The target is glyoxylate reductase.

Target sequence: MIKQKVFATRARVPEAIKLLQSLFDVEVWHENTPPPKNVLIEKAALCNAIMTEVDDQIDEDILESGKGNLKIIANRAVGYNNINIEAATSHNITITNTPGILAETCADMTFALILSIARKVVFGDRAVRNGEWTVFDQVPYLGTDVYGKKLGIVGLGDIGEKVVKRSIGFEMDVYYHARTEKTELEEKYGVTRLGLDEILSTCDYVSLHVPLNPETEQMISSKELGLMQESSFLINTSRGPIVDLDALNTALTAGQIKGAAIDVTDPEPIPIGHPILKNENIIITPHIASASKATFTAMGVAAANNIIAALQNNTIPSPVN

Starting binder: MTKEEKRELLKELYKEYHELAMEVEEDPQIVDDNYELYKSTEKEGTNYDYAISQIRGAIAHAR

Modelled complex:
Amino acid sequence: MIKQKVFATRARVPEAIKLLQSLFDVEVWHENTPPPKNVLIEKAALCNAIMTEVDDQIDEDILESGKGNLKIIANRAVGYNNINIEAATSHNITITNTPGILAETCADMTFALILSIARKVVFGDRAVRNGEWTVFDQVPYLGTDVYGKKLGIVGLGDIGEKVVKRSIGFEMDVYYHARTEKTELEEKYGVTRLGLDEILSTCDYVSLHVPLNPETEQMISSKELGLMQESSFLINTSRGPIVDLDALNTALTAGQIKGAAIDVTDPEPIPIGHPILKNENIIITPHIASASKATFTAMGVAAANNIIAALQNNTIPSPVN
Amino acid sequence: MTKEEKRELLKELYKEYHELAMEVEEDPQIVDDNYELYKSTEKEGTNYDYAISQIRGAIAHAR
Repeated sequence: MIKQKVFATRARVPEAIKLLQSLFDVEVWHENTPPPKNVLIEKAALCNAIMTEVDDQIDEDILESGKGNLKIIANRAVGYNNINIEAATSHNITITNTPGILAETCADMTFALILSIARKVVFGDRAVRNGEWTVFDQVPYLGTDVYGKKLGIVGLGDIGEKVVKRSIGFEMDVYYHARTEKTELEEKYGVTRLGLDEILSTCDYVSLHVPLNPETEQMISSKELGLMQESSFLINTSRGPIVDLDALNTALTAGQIKGAAIDVTDPEPIPIGHPILKNENIIITPHIASASKATFTAMGVAAANNIIAALQNNTIPSPVN
Repeated sequence: MTKEEKRELLKELYKEYHELAMEVEEDPQIVDDNYELYKSTEKEGTNYDYAISQIRGAIAHAR
């Protein structure tokens, strides 16, 4: 029995590799950087499927090498800008992604950031490790309650809904801003629609969950930060360019808002000399909102399942072309 | 096509994609990627063929 051949460009998800190995002849790239283009050309010609990561650049030369033999490239990501879709289609190669998996994990991270900035968790942990905890004195560490406070959700899509769901356990009063009215979610969760300016001026916590586009780029700048309460917090797990980072640093320094917690910056990585890195009223995490072990694994398994479906001539779960 | 013709084509395609993506409420990760590609192409003045191809594919996928 001749097994179909699969190339995985990384060893990052052992569970996905094991699943593929149970059915196919699998070769795995064991370096921590992308295979070079000449290797990708070779594997495209020899293999029936490739599992890729977002940092693999799949251009027309690679796809042309795979014509007549390579059936599918399964990207372990929602985004697929690393793959030339039009060229893949012209060579009858299916491209797949992994949608619908990361929202719960991102919502968990949103609340991790809310709680950490409100209760000074990172500040307190750092103070202990730096030897600054020498006496019983809670005053430097006094934080803000999350319980019963007003939560403003800017963008009420899949992740925003999952954040609302979590807020119930904290008995928060939830307001949202969205391009369209979300009547079903209003009924289900008791959330109230407001304009952006009203969200900013009313809520104790403002969490950003909008996509990045011409209307949302720099959506939160000096003017918007100026509308927020001095006691309030900004949370951003969406995209860096939605917030003017320099304006945010100015607002934090001036006490216009109490704090912020962000998982994204503009640019990424944030330059090591950026003045906001000296600000004690902000938490910055390195774009890890989707990065739980379970979600990381599930995205790999979903990519593997796309390959299995393609190579067994079954309906492919998540084709992009 | 000239570089300027490609630039104008890309602008028209991105406008079409943007309107469709809002209408269908496309996955923010895909929306983000396409905007970043469009913006980088405009800023750098290169990669028009690739960006045109990707945005056409995004329109087709969103429909």

Every structure and effect on binding described here is computed, not measured in an experiment.

## Mutant 1: I55M

Binder Ile55, in helix 3, makes no steady contact with the target. For the I55M variant, the predicted strength of binding shrinks, and the starting design remains the incumbent, the best so far.

The mutant cannot be placed reliably on the target, so contacts offer no explanation. The branched isoleucine may support the binder's own fold better than a flexible methionine.

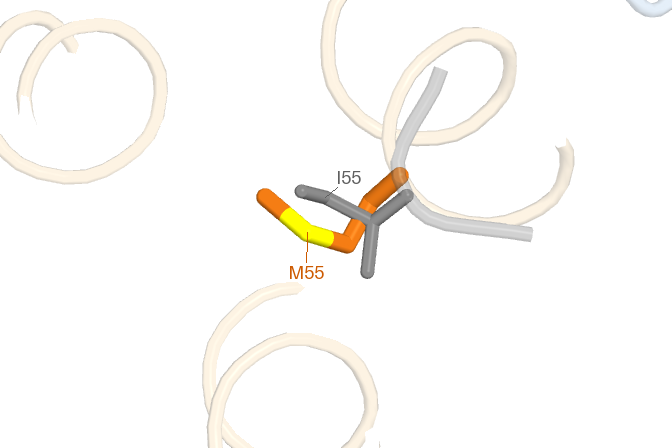
I55M has no target residue near enough to draw; close-ups show the old side chain in gray, the new in orange and target residues in blue. Here and below, any dashes link polar atoms that lie close in one sampled model; some don't hold up in repeat predictions, and the text doesn't count them.

## Mutant 2: G57A

Binder Gly57, also in helix 3, has no side chain and no regular partner on the target. G57A versus the incumbent: stronger predicted binding, and the mutation is kept.

The new alanine rests against target Ile85. Binder Arg56 gains contact with target Glu86, while binder Glu36 leaves target Leu212. The methyl group probably fills a small gap, and alanine also favors a helix more than glycine does.

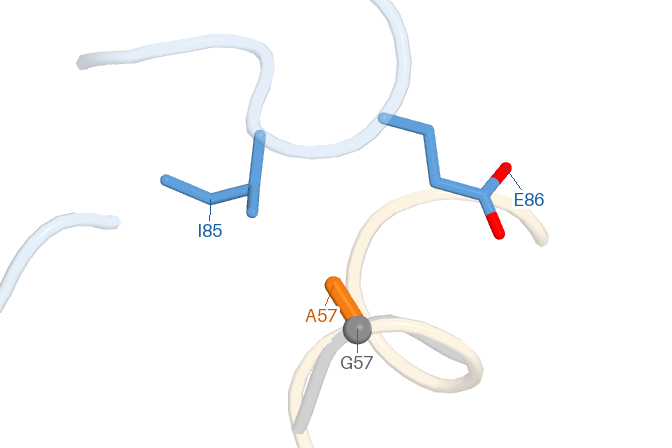
G57A beside target Ile85 and Glu86.

## Mutant 3: Q29F and D32S

In binder helix 2, Gln29 touches target Val78, while Asp32 hydrogen-bonds to the backbone of target Leu212 and forms a salt bridge with target Arg239. Due to Q29F and D32S, the modelled interaction is reinforced, and both are carried forward.

The phenylalanine reaches a hydrophobic patch of target Val78, Leu102 and Ile159. The serine keeps the backbone hydrogen bond and lies against Leu212 and Arg239, whose salt bridge passes to binder Asp33. Binder Glu36 regains Leu212, and binder Asp27 loses Val78. Burying more nonpolar surface is a plausible benefit, but neither mutation can be credited alone.

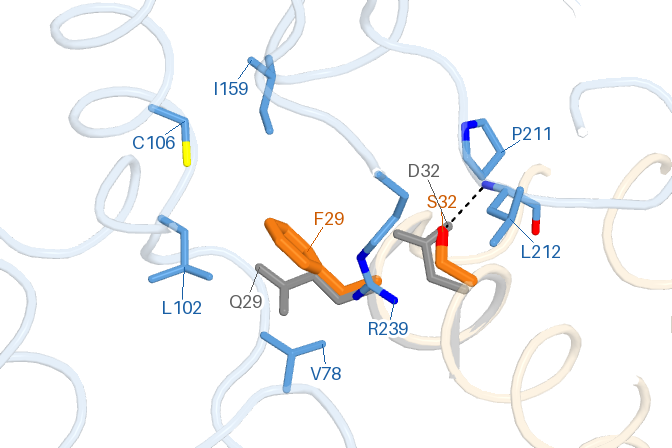
Q29F and D32S among target Val78, Leu102, Ile159, Leu212 and Arg239.

## Mutant 4: M22D

Binder Met22, in helix 1, lies against target Arg179 and hydrogen-bonds to it through its own backbone. With M22D installed, the design is expected to prove an inferior binder, so methionine stays.

The aspartate only grazes Arg179. An acid near an arginine looks attractive, but this one is probably too short to replace methionine's contact with that long side chain.

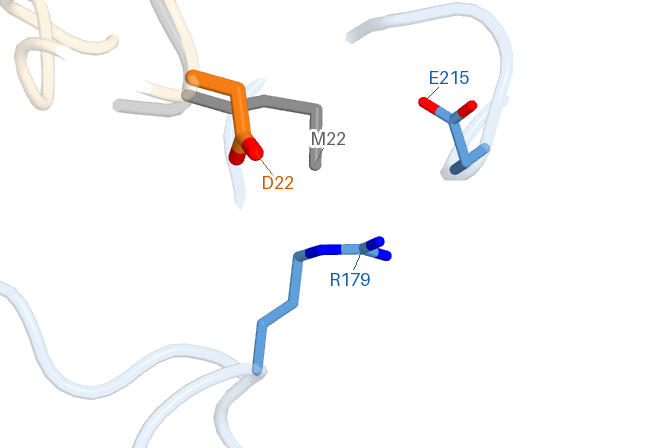
M22D with target Arg179 and Glu215.

## Mutant 5: Y35L

Binder Tyr35, in helix 2, covers target loop residues Leu212, Asn213, Pro214 and Glu217, and hydrogen-bonds to Glu217. In the presence of Y35L, predicted binding appears greatly diminished, and the incumbent stands.

No trustworthy bound arrangement emerges for this mutant. Leucine has neither a broad ring nor a hydroxyl, so it likely gives up both surface coverage and a polar anchor.

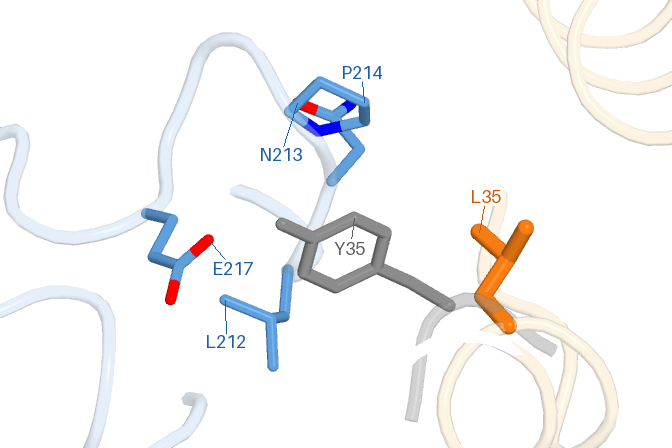
Y35L, overlaid on the earlier design's pose, with target Leu212, Asn213, Pro214 and Glu217.

## Mutant 6: N34M

Binder Asn34, in helix 2, hydrogen-bonds to target Asn81. What N34M does to computed binding, relative to the incumbent, is improve it, and this mutant takes over.

The methionine trades that bond for contact with target Tyr80. Two hydrogen bonds also appear, from binder Gln54 to the Tyr80 backbone and from binder His61 to Tyr80. Methionine suits aromatic neighbors and may help seat this tyrosine against helix 3 of the binder.

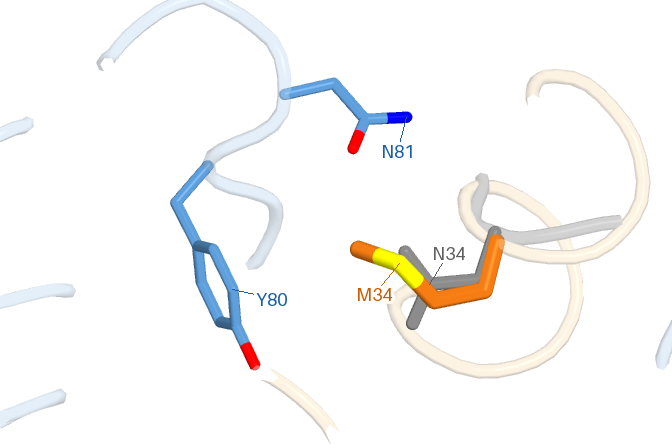
N34M next to target Tyr80 and Asn81.

## Mutant 7: E36M

Binder Glu36, in helix 2, touches target Leu212 and forms a salt bridge with target Arg239. For the E36M variant, the predicted strength of binding persists at about the same level, and the mutation is not adopted.

The methionine still touches Leu212, but Arg239 loses its salt bridges to both this position and binder Asp33. These charge pairs seem to add little net benefit, perhaps because water competes for them.

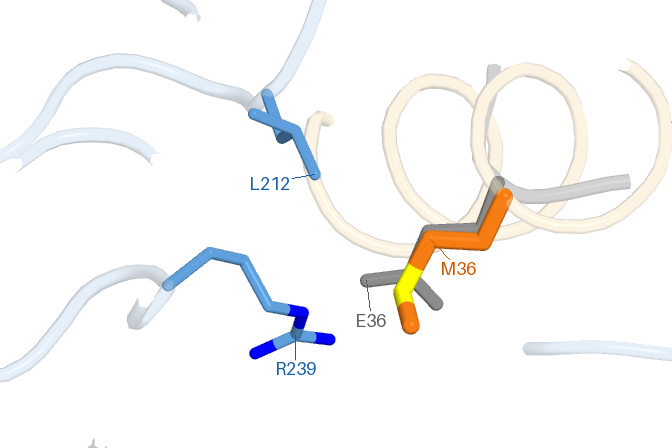
E36M with target Leu212 and Arg239.

## Mutant 8: D33Y

Binder Asp33, in helix 2, pairs with target Arg239 and uses its backbone to hydrogen-bond to target Asn81. D33Y versus the incumbent: far weaker in the prediction, so aspartate is retained.

The tyrosine touches target Gly79 and makes neither former interaction. Binder Ser32 no longer nestles against target Leu212, and binder His61 loses its bond to target Tyr80. Since E36M shed the Asp33 salt bridge without evident cost, the likelier problem is a bulky ring unsettling the fit.

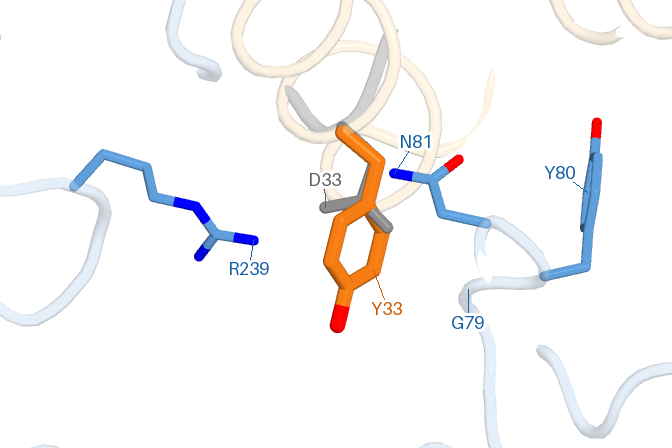
D33Y among target Gly79, Tyr80, Asn81 and Arg239.

## Mutant 9: F29W and S32F

Binder Phe29 sits on target Val78, Leu102 and Ile159, while binder Ser32 touches target Leu212 and Arg239 and bonds to the Leu212 backbone. Due to F29W and S32F, the modelled interaction is severely undermined, and both are discarded.

The tryptophan misses Ile159, and the new phenylalanine loses the hydrogen bond. Binder Asp33 gains packing with target Asn81 but loses its salt bridge, and binder Met34 and Glu36 part from target Tyr80 and Leu212, respectively. The added bulk may push helix 2 out of position, though either mutation could be responsible.

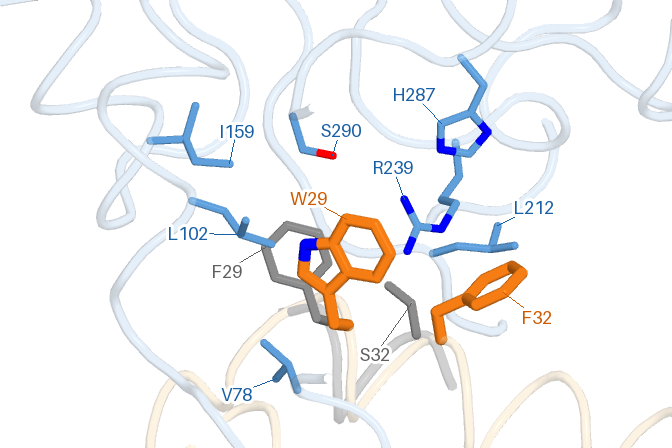
F29W and S32F with target Val78, Leu102, Ile159, Leu212 and Arg239.

## Mutant 10: Y35W and R56Y

Binder Tyr35 lies along the target loop between Leu212 and Glu217, and binder Arg56, in helix 3, leans on target Glu86. With Y35W and R56Y installed, the design is predicted to be a far inferior binder, and neither is kept.

The tryptophan preserves Tyr35's contacts, including the hydrogen bond to Glu217. The new tyrosine hardly reaches Glu86, and binder His61 loses its bond to target Tyr80. Removing a positive charge near Glu86 may matter, or tryptophan may fit less well despite having the same partners; this mutant cannot separate the two.

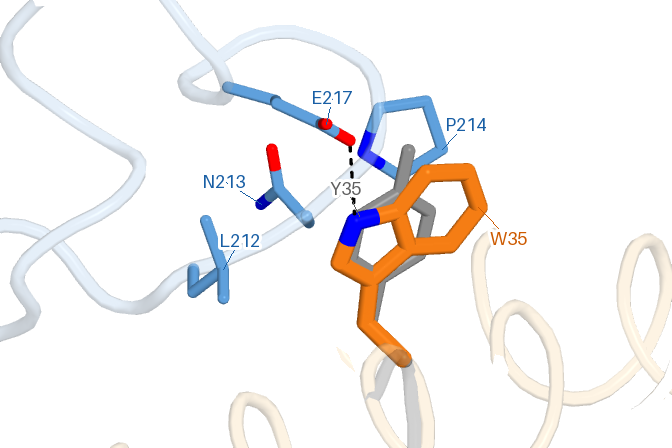
Y35W against target Leu212, Asn213, Pro214 and Glu217.

## Mutant 11: A57L

Binder Ala57 presents its methyl group to target Ile85. In the presence of A57L, computed binding appears sharply diminished, so alanine stays.

The leucine touches target Ile85 and Asn321, and binder Ser53 and Gln54 gain packing with target Glu86 and Ile85, respectively. However, binder Arg56 leaves Glu86, and binder His61 loses its bond to target Tyr80. New contacts need not mean a better fit: this space seems to hold a methyl group comfortably, but not leucine.

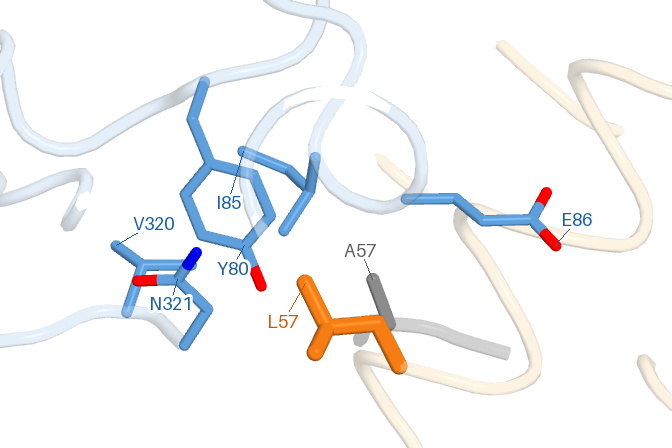
A57L among target Tyr80, Ile85, Glu86, Val320 and Asn321.

## Mutant 12: F29E and E36Y

Binder Phe29 covers target Val78, Leu102 and Ile159, while binder Glu36 touches target Leu212 and pairs with target Arg239. What F29E and E36Y together do to predicted binding is essentially nothing, and the incumbent remains.

The new glutamate keeps Val78 and Leu102, loses Ile159 and forms a salt bridge with Arg239. The tyrosine spreads over target Leu212, Arg239 and Pro241. Binder Asp33 loses its salt bridge, and binder Met34 leaves target Tyr80. Gains and losses may cancel, suggesting that an aromatic ring at binder position 29 is not the only workable arrangement.

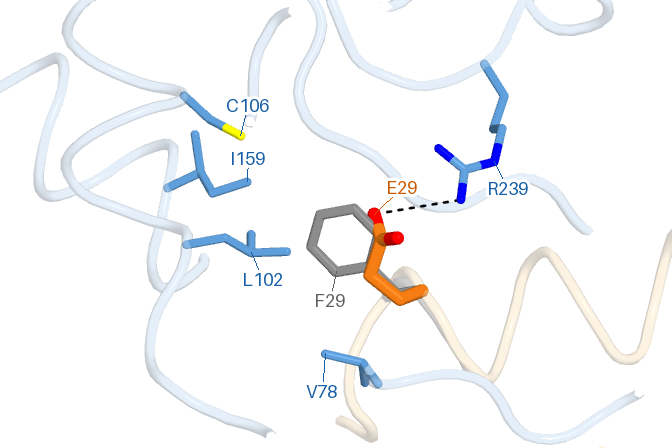
F29E with target Val78, Leu102, Cys106, Ile159 and Arg239.

## Mutant 13: Y50Q

Binder Tyr50, in helix 3, hydrogen-bonds to the backbone of target Asn81 and Ile83 and rests on target Asn84. For the Y50Q variant, the expected strength of binding shrinks, and tyrosine is retained.

The glutamine only brushes Asn81, and binder His61 loses its bond to target Tyr80. Glutamine can form hydrogen bonds, but probably lacks the reach and rigidity that hold tyrosine's hydroxyl against this loop.

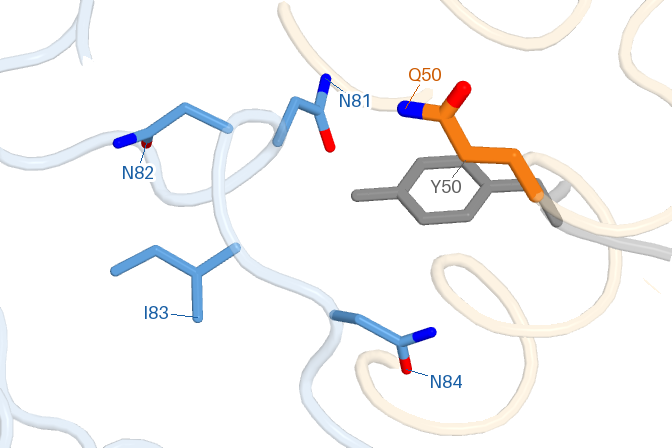
Y50Q beside target Asn81, Asn82, Ile83 and Asn84.

## Mutant 14: Y14Q and Y35N

Binder Tyr14, in helix 1, touches target Pro214, as does binder Tyr35, which also contacts target Leu212, Asn213 and Glu217. Y14Q with Y35N versus the incumbent: far weaker modelled binding, and both are dropped.

The mutant's position on the target is uncertain, so no new contacts can be assigned. Aromatic rings fit well against proline, and smaller amides probably leave this loop poorly covered. That agrees with Y35L, although the separate cost of Y14Q is unknown.

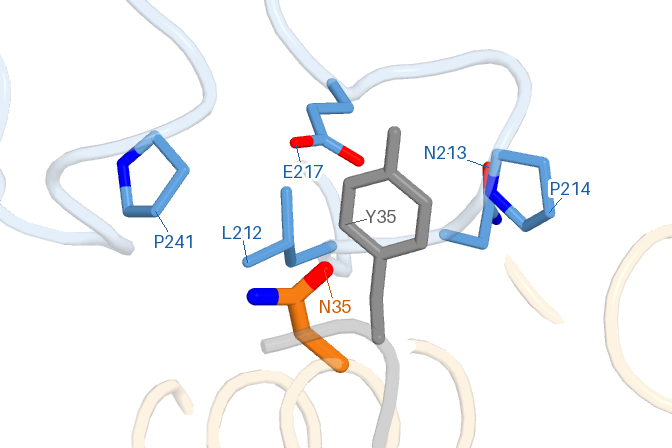
Y35N with target Leu212, Asn213, Pro214, Glu217 and Pro241.

## What the predictions favor

The best design is mutant 6, which carries Q29F, D32S, N34M and G57A. It is predicted to bind far better than the start, with a confidently modelled interface.

Final binder: MTKEEKRELLKELYKEYHELAMEVEEDPFIVSDMYELYKSTEKEGTNYDYAISQIRAAIAHAR

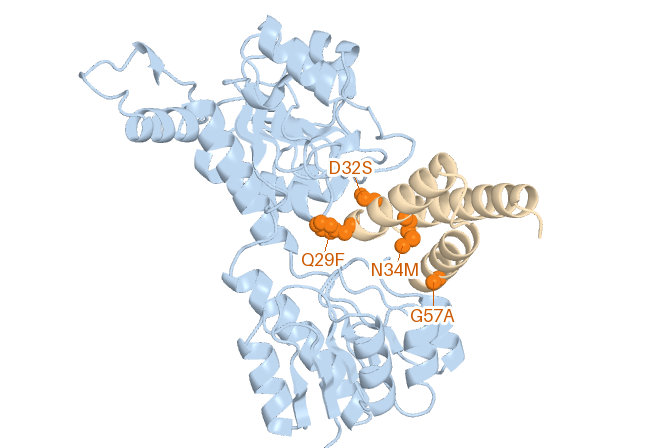
The final complex, with the target in pale blue, the binder in pale orange and side chains that differ from the start as orange spheres.

The predictions favor a binder that grips two target loops. On the loop around target Pro214, they favor tyrosine at binder position 35, offering both a ring and a hydrogen bond. Around target Tyr80 and Asn81, they favor a compact aspartate at binder position 33, methionine at 34 and a backbone-bonding tyrosine at 50. Binder Ala57 suits the small space by target Ile85, and Met22 suits target Arg179. Binder Phe29 and Ser32 are favored as a pair, combining hydrophobic coverage with a small hydrogen-bonding neighbor.

Salt bridges to target Arg239 appear more negotiable than shape. On the binder, the predictions advise against bulky residues at 33 or 57, enlarging 29 and 32 together, combining Y35W with R56Y, and shortening the side chains at 22, 35 or 50. Even Ile55, with no steady target contact, is preferred over methionine.